# Reading a minibinder interface on pyridoxal phosphate homeostasis protein

A lysine, the one that carries the cofactor in this protein family, marks the site on our target, pyridoxal phosphate homeostasis protein from Actinomycetota. Around it lie loops and helices bearing arginines, glutamines and several nonpolar side chains.

The target sequence: MTIDAYQDVLGRIGRAAREVGRDPTEITLVAVSKGAGVPEIERLYDAGHRDFGENRAQEMLTKANRLPPDIRWHFVGPLQTNKVRGIRPLTHLLHSMDRLRLAETWLKGRGPAPPVLIQVNIGDEPQKSGFSVGEVPDAVSQTTNLGLEVEGLMAIPPRVSAPDDAAPFFARMRAIRDEISQEFPGVQALSMGMTEDFEVAITEGATAIRVGRAIFRGTSAIDG

The starting minibinder, with 63 residues and three helices: MSAEERALEELDAIARRFFDSDDPDELADLRRRFKRIAREYFGGAAENFDPEDMLAILWDDRL

The predicted pose of the binder on its target:
């Protein structure tokens, strides 16, 4: 069930990548385990998967303490500054660096700060998290100057009626990354594309996709 | 703007401030205000959610 859904997603990644002449191995699948239990994560782990995502700090902390230490935990949700201490040492990549206050806090702690992606409010929606498009160059510069490693950009696009309607937002993210990488060559990753639209995101140059429901869909309805 | 829309805006503002506060007294006050508004407009079950949990659910249901 969960393993069948996982294999289906891997197949879809492969087809989408080859359709546009990309190597599927350049795309990281972050299996977002929100709402999934340790047994479901263990099934994917036993199949060889290592990149898991969580959108809540306490849930990531609890799961990381119960699961093998070679899991690469990605944090992909809004992060309170007072939760940084607990999850920073467990985090492989923070996708959701959405404000300078968080960057300042992320720097603090034992050991090197894990790398980050700058979250872009690609739709310019006032209620949404992330730096506005115009702020992104300064956000990258300031975050880098603090001493953090900025590996790329992340977006959650506005809701659209069909997956293909997200394509312009993903293309805009690629264009912003290409421009910023002229000054900051380490800024290469594009974390974009989720359950409903990851094939479109791959077509537009995504290097990481964040898929939860298509993998961990509570598969009991299928089990009958 | 409807009363429900104003409530959602206020919950969003409370959650954004909650995410940047290190002050225990402010956090307690923001949590109290969040739960009061959520209970009033969205029912008693919402009273059991922490501001960070509610905001994460509302903002990122597509994962």
């Amino acid at each position: 069930m969960t393993i069948d859904a996982y294999q289906d997603v891997l197949g879809r990644i492969g087809r989408a990548a080859r359709e546009v002449g990309r190597d599927p191995t350049e795309i990281t699948l972050v299996a977002v385990s929100k709402g999934a239990g340790v047994p479901e994560i263990e099934r994917l782990y036993d199949a060889g998967h290592r990149d898991f995502g969580e959108n809540r700090a306490q849930e990531m902390l609890t799961k990381a303490n119960r699961l093998p230490p070679d899991i690469r935990w990605h944090f992909v949700g809004p992060l309170q500054t007072n939760k940084v201490r607990g999850i920073r040492p467990l985090t492989h990549l923070l996708h959701s660096m959405d404000r300078l206050r968080l960057a300042e806090t992320w720097l603090k702690g034992r050991g090197p700060a894990p790398p980050v992606l700058i979250q872009v409010n690609i739709g310019d929606e006032p209620q949404k998290s992330g730096f506005s498009v115009g702020e992104v160059p300064d956000a990258v510069s300031q975050t880098t100057n603090l001493g953090l490693e900025v590996e790329g950009l992340m977006a959650i696009p506005p809701r659209v009626s069909a997956p293909d309607d997200a394509a312009p937002f993903f293309a805009r993210m690629r264009a912003i990354r290409d421009e910023i990488s002229q000054e900051f060559p380490g800024v290469q990753a594009l974390s974009m594309g989720m359950t409903e639209d990851f094939e479109v995101a791959i077509t537009e140059g995504a290097t990481a996709i964040r898929v939860g429901r298509a993998i961990f869909r509570g598969t009991s309805a299928i089990d009958g | 703007m409807s009363a429900e829309e104003r409530a959602l805006e206020e919950l969003d503002a409370i959650a954004r401030r909650f995410f940047d506060s290190d002050d225990p007294d402010e956090l307690a006050d923001l949590r109290r205000r969040f739960k009061r508004i959520a209970r009033e407009y969205f029912g008693g079950a919402a009273e059991n959610f922490d501001p960070e949990d509610m905001l994460a659910i509302l903002w990122d249901d597509r994962l």

Nothing here is measured in an experiment; every structure and binding effect is a computational prediction. Each mutant in this ranked series is made from, and compared with, the best design so far, called the template.

## The end of helix 1

What happens when Ser21, in the binder's loop after helix 1, changes to Thr? Predicted binding is reduced. Ser21 only grazes the target's Thr81 and Asn82, and the mutant cannot be placed reliably. The extra methyl may disturb the turn, but such faint contacts settle little.

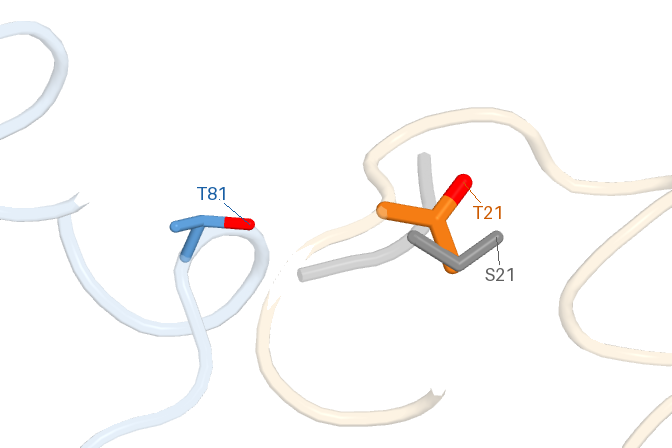
Ser21 to Thr beside target Thr81, with the old side chain gray, the new one orange and the target blue. Here and below, any dashes link polar atoms that lie close in one sampled model; the description keeps to bonds found in a majority of the models.

Can binder helix 1 take Phe18 to Leu? The modelled interaction gets weaker. Phe18 rests against the target's Gln80, whereas the mutant has no dependable position. Leucine is also hydrophobic, but a flat ring probably covers a glutamine side chain better.

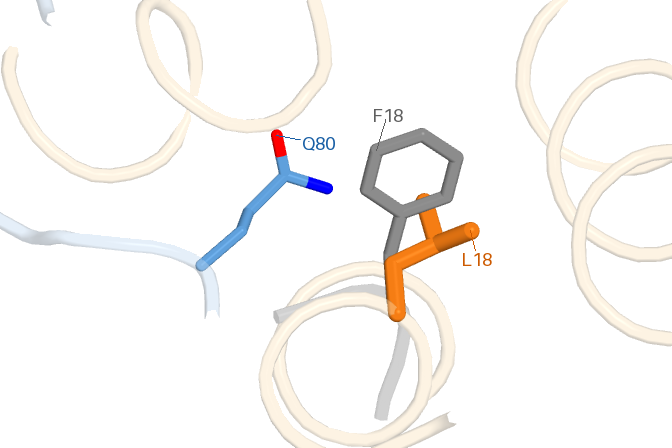
Phe18 to Leu beside target Gln80.

## The tail and the helices

What does Asp61 to Glu do in the binder's tail? Predicted binding is about unchanged, and the template stays. A salt bridge to the target's Arg159 gives way to a glancing contact with its Lys34. Binder Arg62 and Leu63 also lose backbone hydrogen bonds to target Arg213, so these particular links seem dispensable.

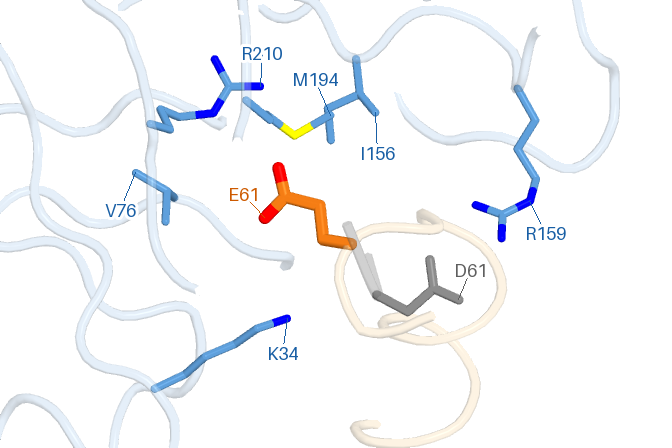
Asp61 to Glu among target residues including Lys34, Arg159 and Arg210.

How does the binder fare with Asp20 to Pro in helix 1 plus Ala56 to Gly in helix 3? The pair is expected to hurt, and no convincing complex emerges. Asp20 lies against the target's Arg99 and Arg101, forming a salt bridge with the former; Ala56 only skims the target's Asn55, Arg56 and Pro78. Proline removes a charge and glycine can loosen a helix, so either could be responsible.

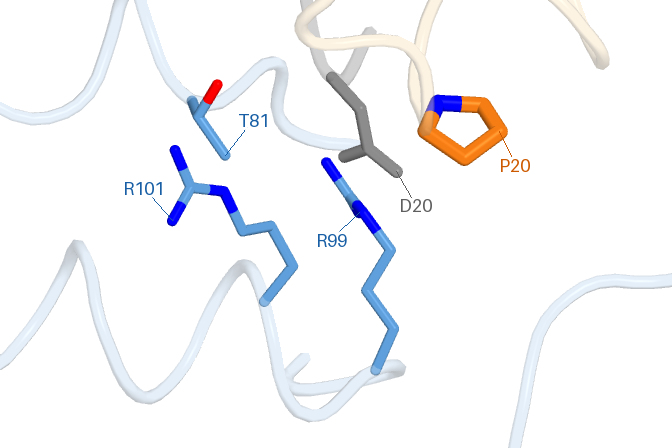
Asp20 to Pro with target Thr81, Arg99 and Arg101.

What if Phe18 to Tyr and Phe19 to Asp come together in binder helix 1? Predicted binding falls, and the mutant's placement is uncertain. In the template, both rings touch the target's Gln80, and Phe19 also covers its Pro78 and Leu79. A carboxylate may be costly against that nonpolar patch, although this mutant does not separate the edits.

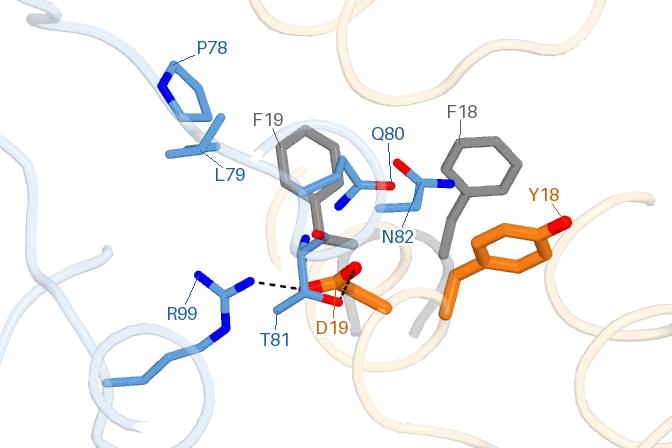
Phe18 to Tyr and Phe19 to Asp near target Pro78, Leu79, Gln80 and Arg99.

Does Leu27 to Tyr matter in binder helix 2? It is predicted to be harmful. Leu27 hardly reaches the target's Asn82, and the mutant gives no trustworthy arrangement, so the contacts leave this result unexplained.

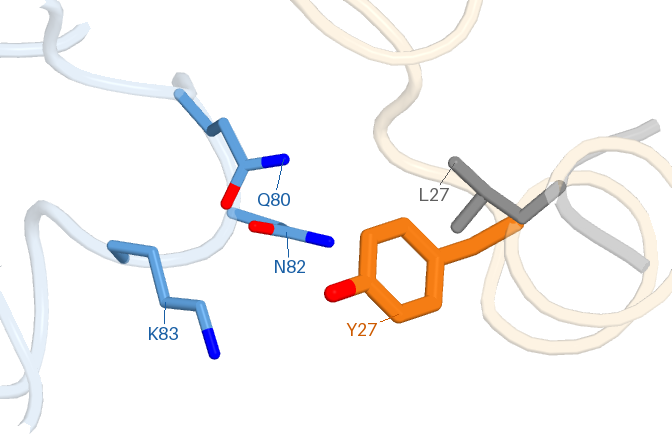
Leu27 to Tyr near target Gln80, Asn82 and Lys83.

What comes of Trp59 to His and Asp60 to Gly, where binder helix 3 meets the tail? Together they are predicted to be harmless, but without a gain they are not kept. Both original residues barely reach the target. His59 nestles against the target's Gln127 and Lys128 and hydrogen-bonds to the Gln127 backbone, while Gly60 makes no lasting contact. Elsewhere, binder Glu52 gains a salt bridge to target Arg56, and binder Arg62 lets go of target Pro157 and Met194. Gains and losses may cancel.

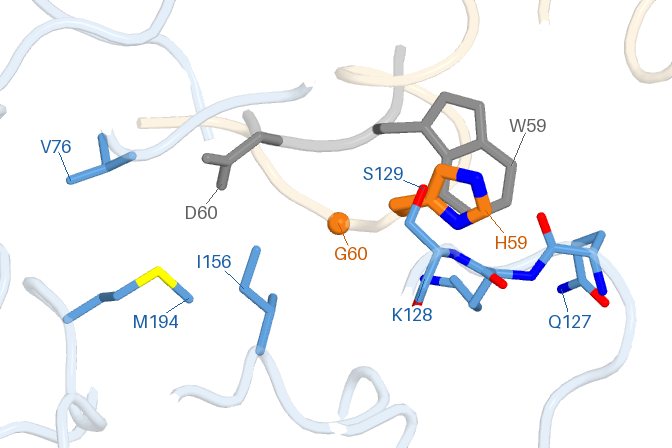
Trp59 to His and Asp60 to Gly near target Gln127, Lys128, Ser129 and Ile156.

## Facing the target's Gln80 and its arginines

What is the effect of Asp20 to Gly alone in the binder? The modelled interaction weakens, leaving no well-defined complex. Glycine has no side chain to lay against the target's Arg99 and Arg101 and no charge to pair with Arg99, which plausibly accounts for the loss.

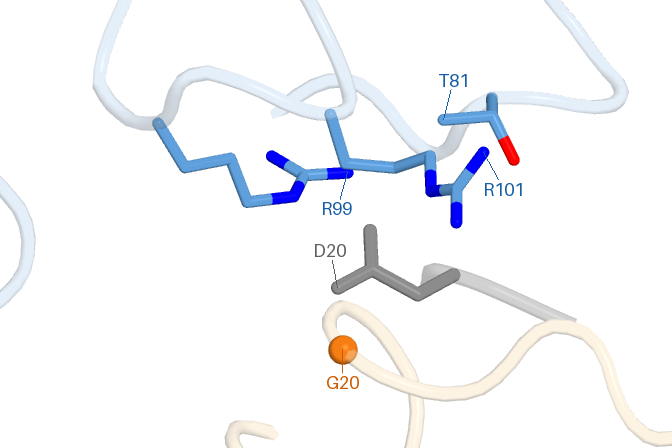
Asp20 to Gly with target Thr81, Arg99 and Arg101.

Would a small polar side chain, Phe18 to Asn, suit binder helix 1? This edit is expected to hurt. Asparagine could in principle hydrogen-bond to the target's Gln80, but the mutant finds no reliable fit. As with leucine, the missing ring is the likely cause.

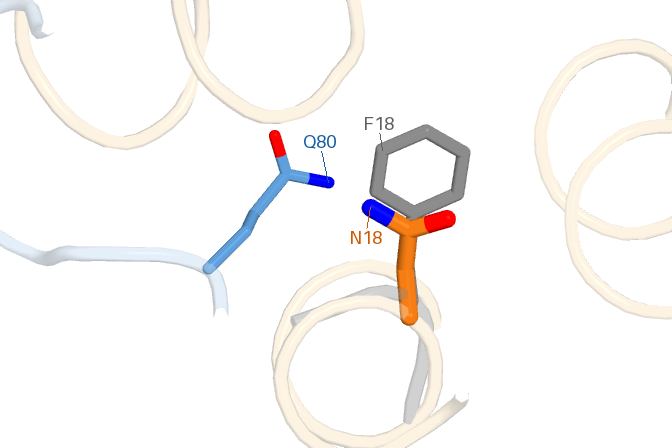
Phe18 to Asn beside target Gln80.

How does the binder's tail respond to Arg62 to Leu? Predicted binding stays about level, so Arg62 remains. The arginine sits near like charges on the target's Lys128 and Arg159, yet makes hydrogen bonds with its Pro157 and Arg213. Leucine keeps only the packing against target Met194, while binder Asp60 gains a salt bridge to target Lys34. Relief from repulsion may offset the lost bonds.

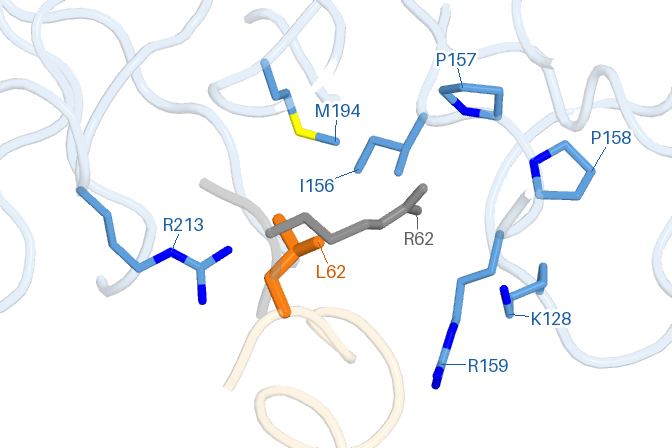
Arg62 to Leu among target Lys128, Pro157, Arg159, Met194 and Arg213.

And Asp20 to Thr, back in binder helix 1? Predicted binding is reduced, with the mutant's position unresolved. Threonine is polar but cannot form the salt bridge to target Arg99. Proline, glycine and threonine all lack the negative charge, which suggests that the charge matters here.

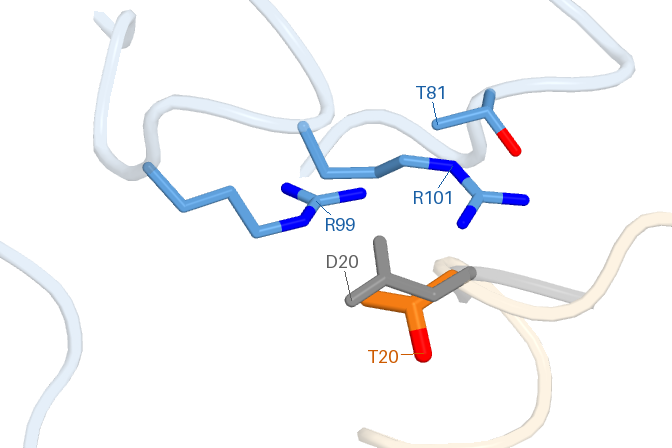
Asp20 to Thr, laid onto the earlier design's pose, with target Thr81, Arg99 and Arg101.

## Helices 1 and 3 against the target's loops

What follows from combining Phe18 to Tyr with Trp59 to His in the binder? The modelled interaction gets stronger, and this mutant becomes the template. Tyr18 keeps a ring against the target's Gln80. Where Trp59 only brushes target Ser129, the smaller, more polar His59 fits against target Gln127 and Lys128 and bonds to the Gln127 backbone. Binder Leu63 loses its contact with target Lys34. The new contacts belong to histidine, but neither edit is tested alone, so the credit goes to the pair.

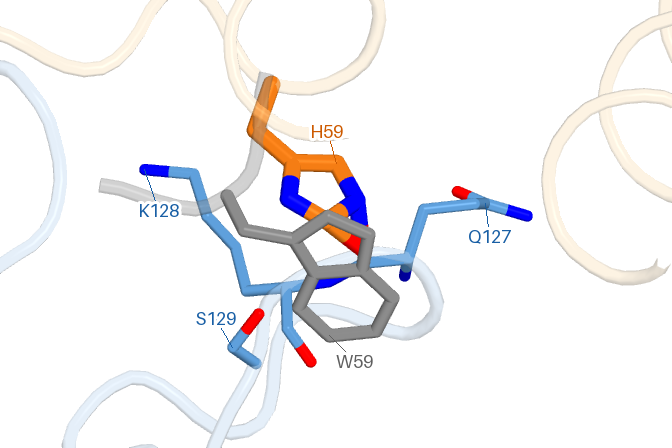
Trp59 to His, with the old binder laid onto the new pose, near target Gln127, Lys128 and Ser129.

What about Asp50 to Ile, in the binder's loop before helix 3? Predicted binding drops sharply, and no credible placement remains. Asp50 has only a marginal contact with the target's Arg56, too little to explain the result. Aspartate often stabilizes the start of a helix, so the cost may lie in the binder's own fold.

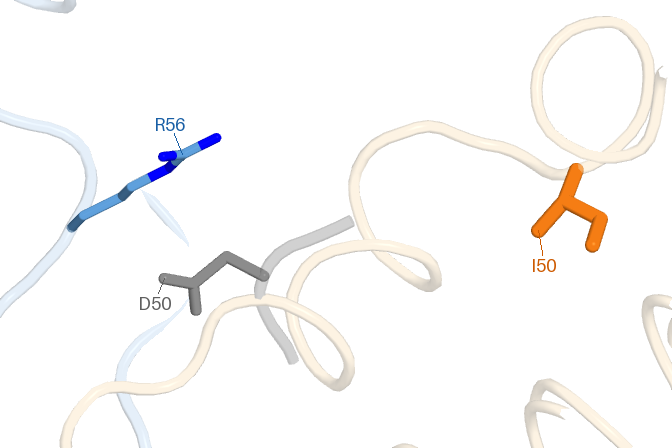
Asp50 to Ile, laid onto the earlier design's pose, near target Arg56.

What does a charge reversal, Arg16 to Glu, do to binder helix 1? It is predicted to be harmful, and the resulting complex is uncertain. Arg16 hydrogen-bonds to the backbone of the target's Gln127 and Lys128. Glutamate is shorter and cannot donate to backbone carbonyls, so it probably forfeits that grip.

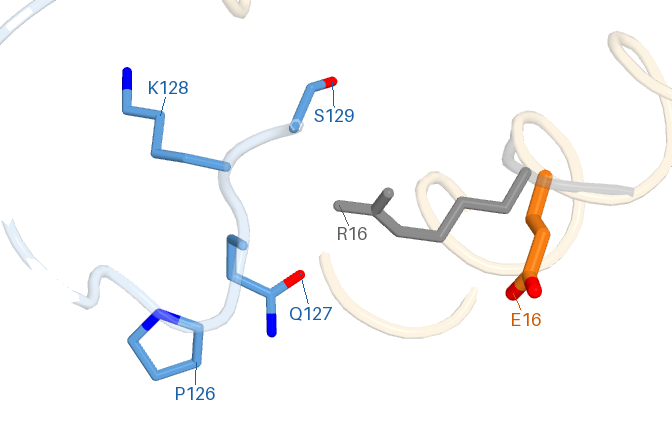
Arg16 to Glu beside target Pro126, Gln127, Lys128 and Ser129.

Further along that helix, how does Phe19 to Gln turn out? Predicted binding is improved, and the edit joins the template. Gln19 gives up the ring's packing against target Pro78 and Leu79, but lies along target Gln80 and Arg99 and keeps the backbone hydrogen bond with target Thr81. Binder Asp22 gains a hydrogen bond to that threonine, and binder Asp60 a salt bridge to target Lys128. A neutral amide may suit this polar edge, and the earlier Asp19 mutant evidently does not show that a ring is required.

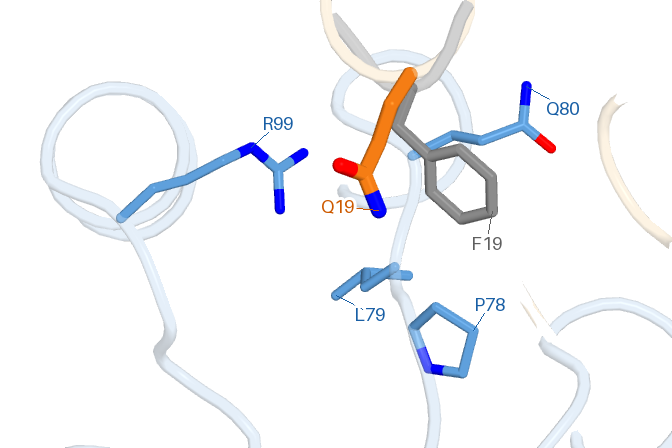
Phe19 to Gln with target Pro78, Leu79, Gln80 and Arg99.

What happens with Asp12 to Ile, midway along binder helix 1? The modelled interaction gets much stronger, making this the template. Asp12 scarcely meets the target's Gln127, whereas isoleucine presses against it, probably because a nonpolar side chain sheds water more easily. Binder helix 3 adjusts too: its Glu52 forms a salt bridge with target Arg56, and its Leu58 and His59 hydrogen-bond to the backbones of target Ser129 and Val76, respectively. His59 loses a bond to target Gln119, and the tail leaves target Met194. The benefit may reflect this wider resettling.

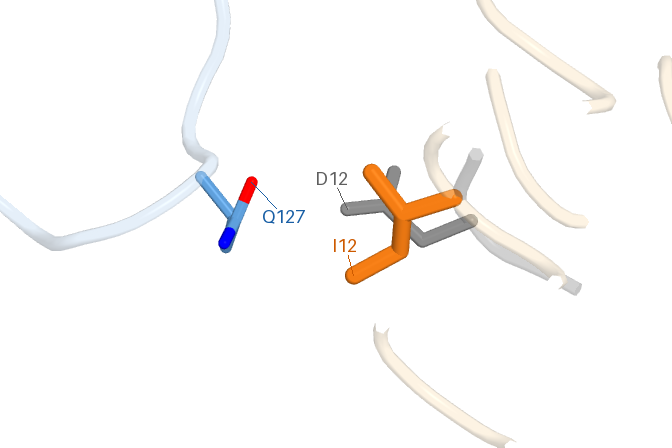
Asp12 to Ile beside target Gln127.

## The tail and helix 3

Does Arg62 to Tyr make a difference in the binder's tail? Predicted binding is essentially unchanged, and the template stands. Tyrosine still leans on the target's Arg159, shedding both the like-charge contacts and the hydrogen bonds of arginine. Binder Asp60 loses a salt bridge to that same Arg159, while binder His59 regains its bond to target Gln119, apparently an even trade.

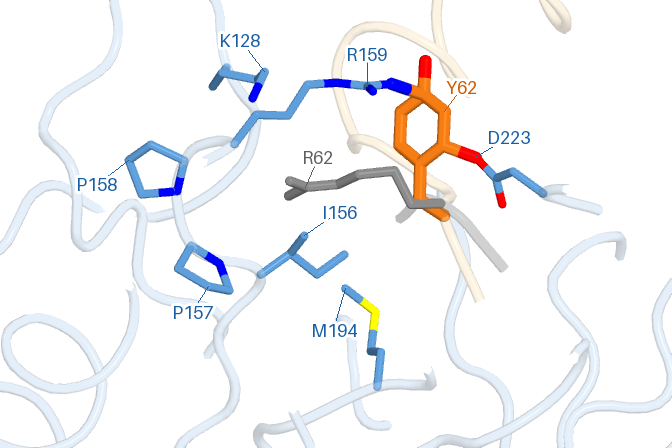
Arg62 to Tyr near target Lys128, Pro157, Arg159 and Met194.

How does binder helix 3 handle Leu55 to Arg? The edit is expected to hurt badly and is not kept. Leucine sits against the target's Pro78. Arginine retains that contact and adds hydrogen bonds to the backbone of target Asn55 and Pro78, but brings its charge close to target Arg56. Binder Asp22 also loses its bonds to target Thr81 and Asn82, and binder Glu52 leaves target Gln80. Repulsion and these losses likely outweigh the added bonds.

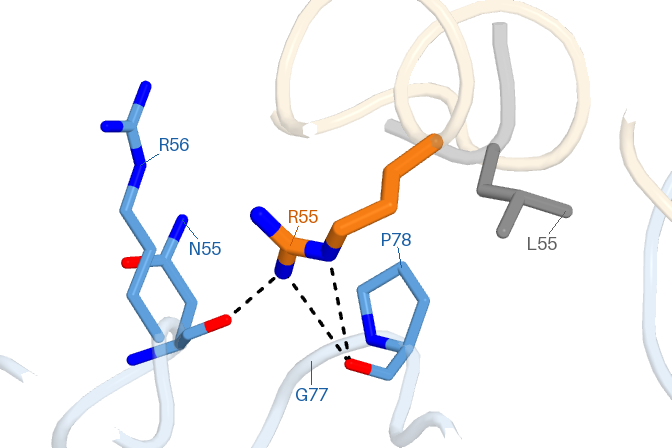
Leu55 to Arg with target Asn55, Arg56, Gly77 and Pro78.

## The whole interface

The best design carries Asp12 to Ile, Phe18 to Tyr, Phe19 to Gln and Trp59 to His. Its interface is confidently modelled, and its predicted binding is far better than that of the start.

Its sequence: MSAEERALEELIAIARRYQDSDDPDELADLRRRFKRIAREYFGGAAENFDPEDMLAILHDDRL

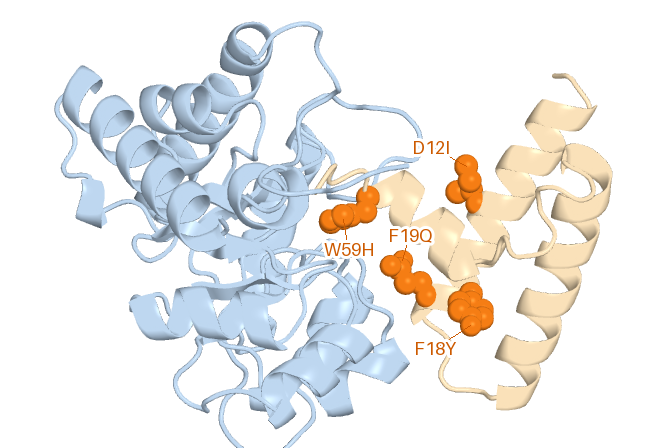
The final complex, with the target pale blue, the binder pale orange and side chains that differ from the start as orange spheres.

The predictions favor a binder whose helix 1 spans two target loops. Toward the target's Gln127, they favor nonpolar Ile12 and a hydrogen-bond donor, Arg16. Toward its Gln80, they favor an aromatic ring at binder position 18 and neutral Gln19, whose backbone pairs with target Thr81. The binder's acidic Asp20 and Asp22 then meet the target's Arg99 and Arg101.

On binder helix 3, the favored arrangement has Glu52 opposite target Arg56, nonpolar Leu55 on target Pro78, and His59, introduced together with Tyr18, reaching the backbone of target Val76. Binder tail positions 60 to 62 tolerate the edits tried, with no predicted gain.

The predictions argue against removing the binder's ring at 18 or acid at 20, reversing the charge at 16, or placing a positive charge at 55. They also favor keeping its Ser21, Leu27 and especially Asp50, even though these residues make little contact with the target.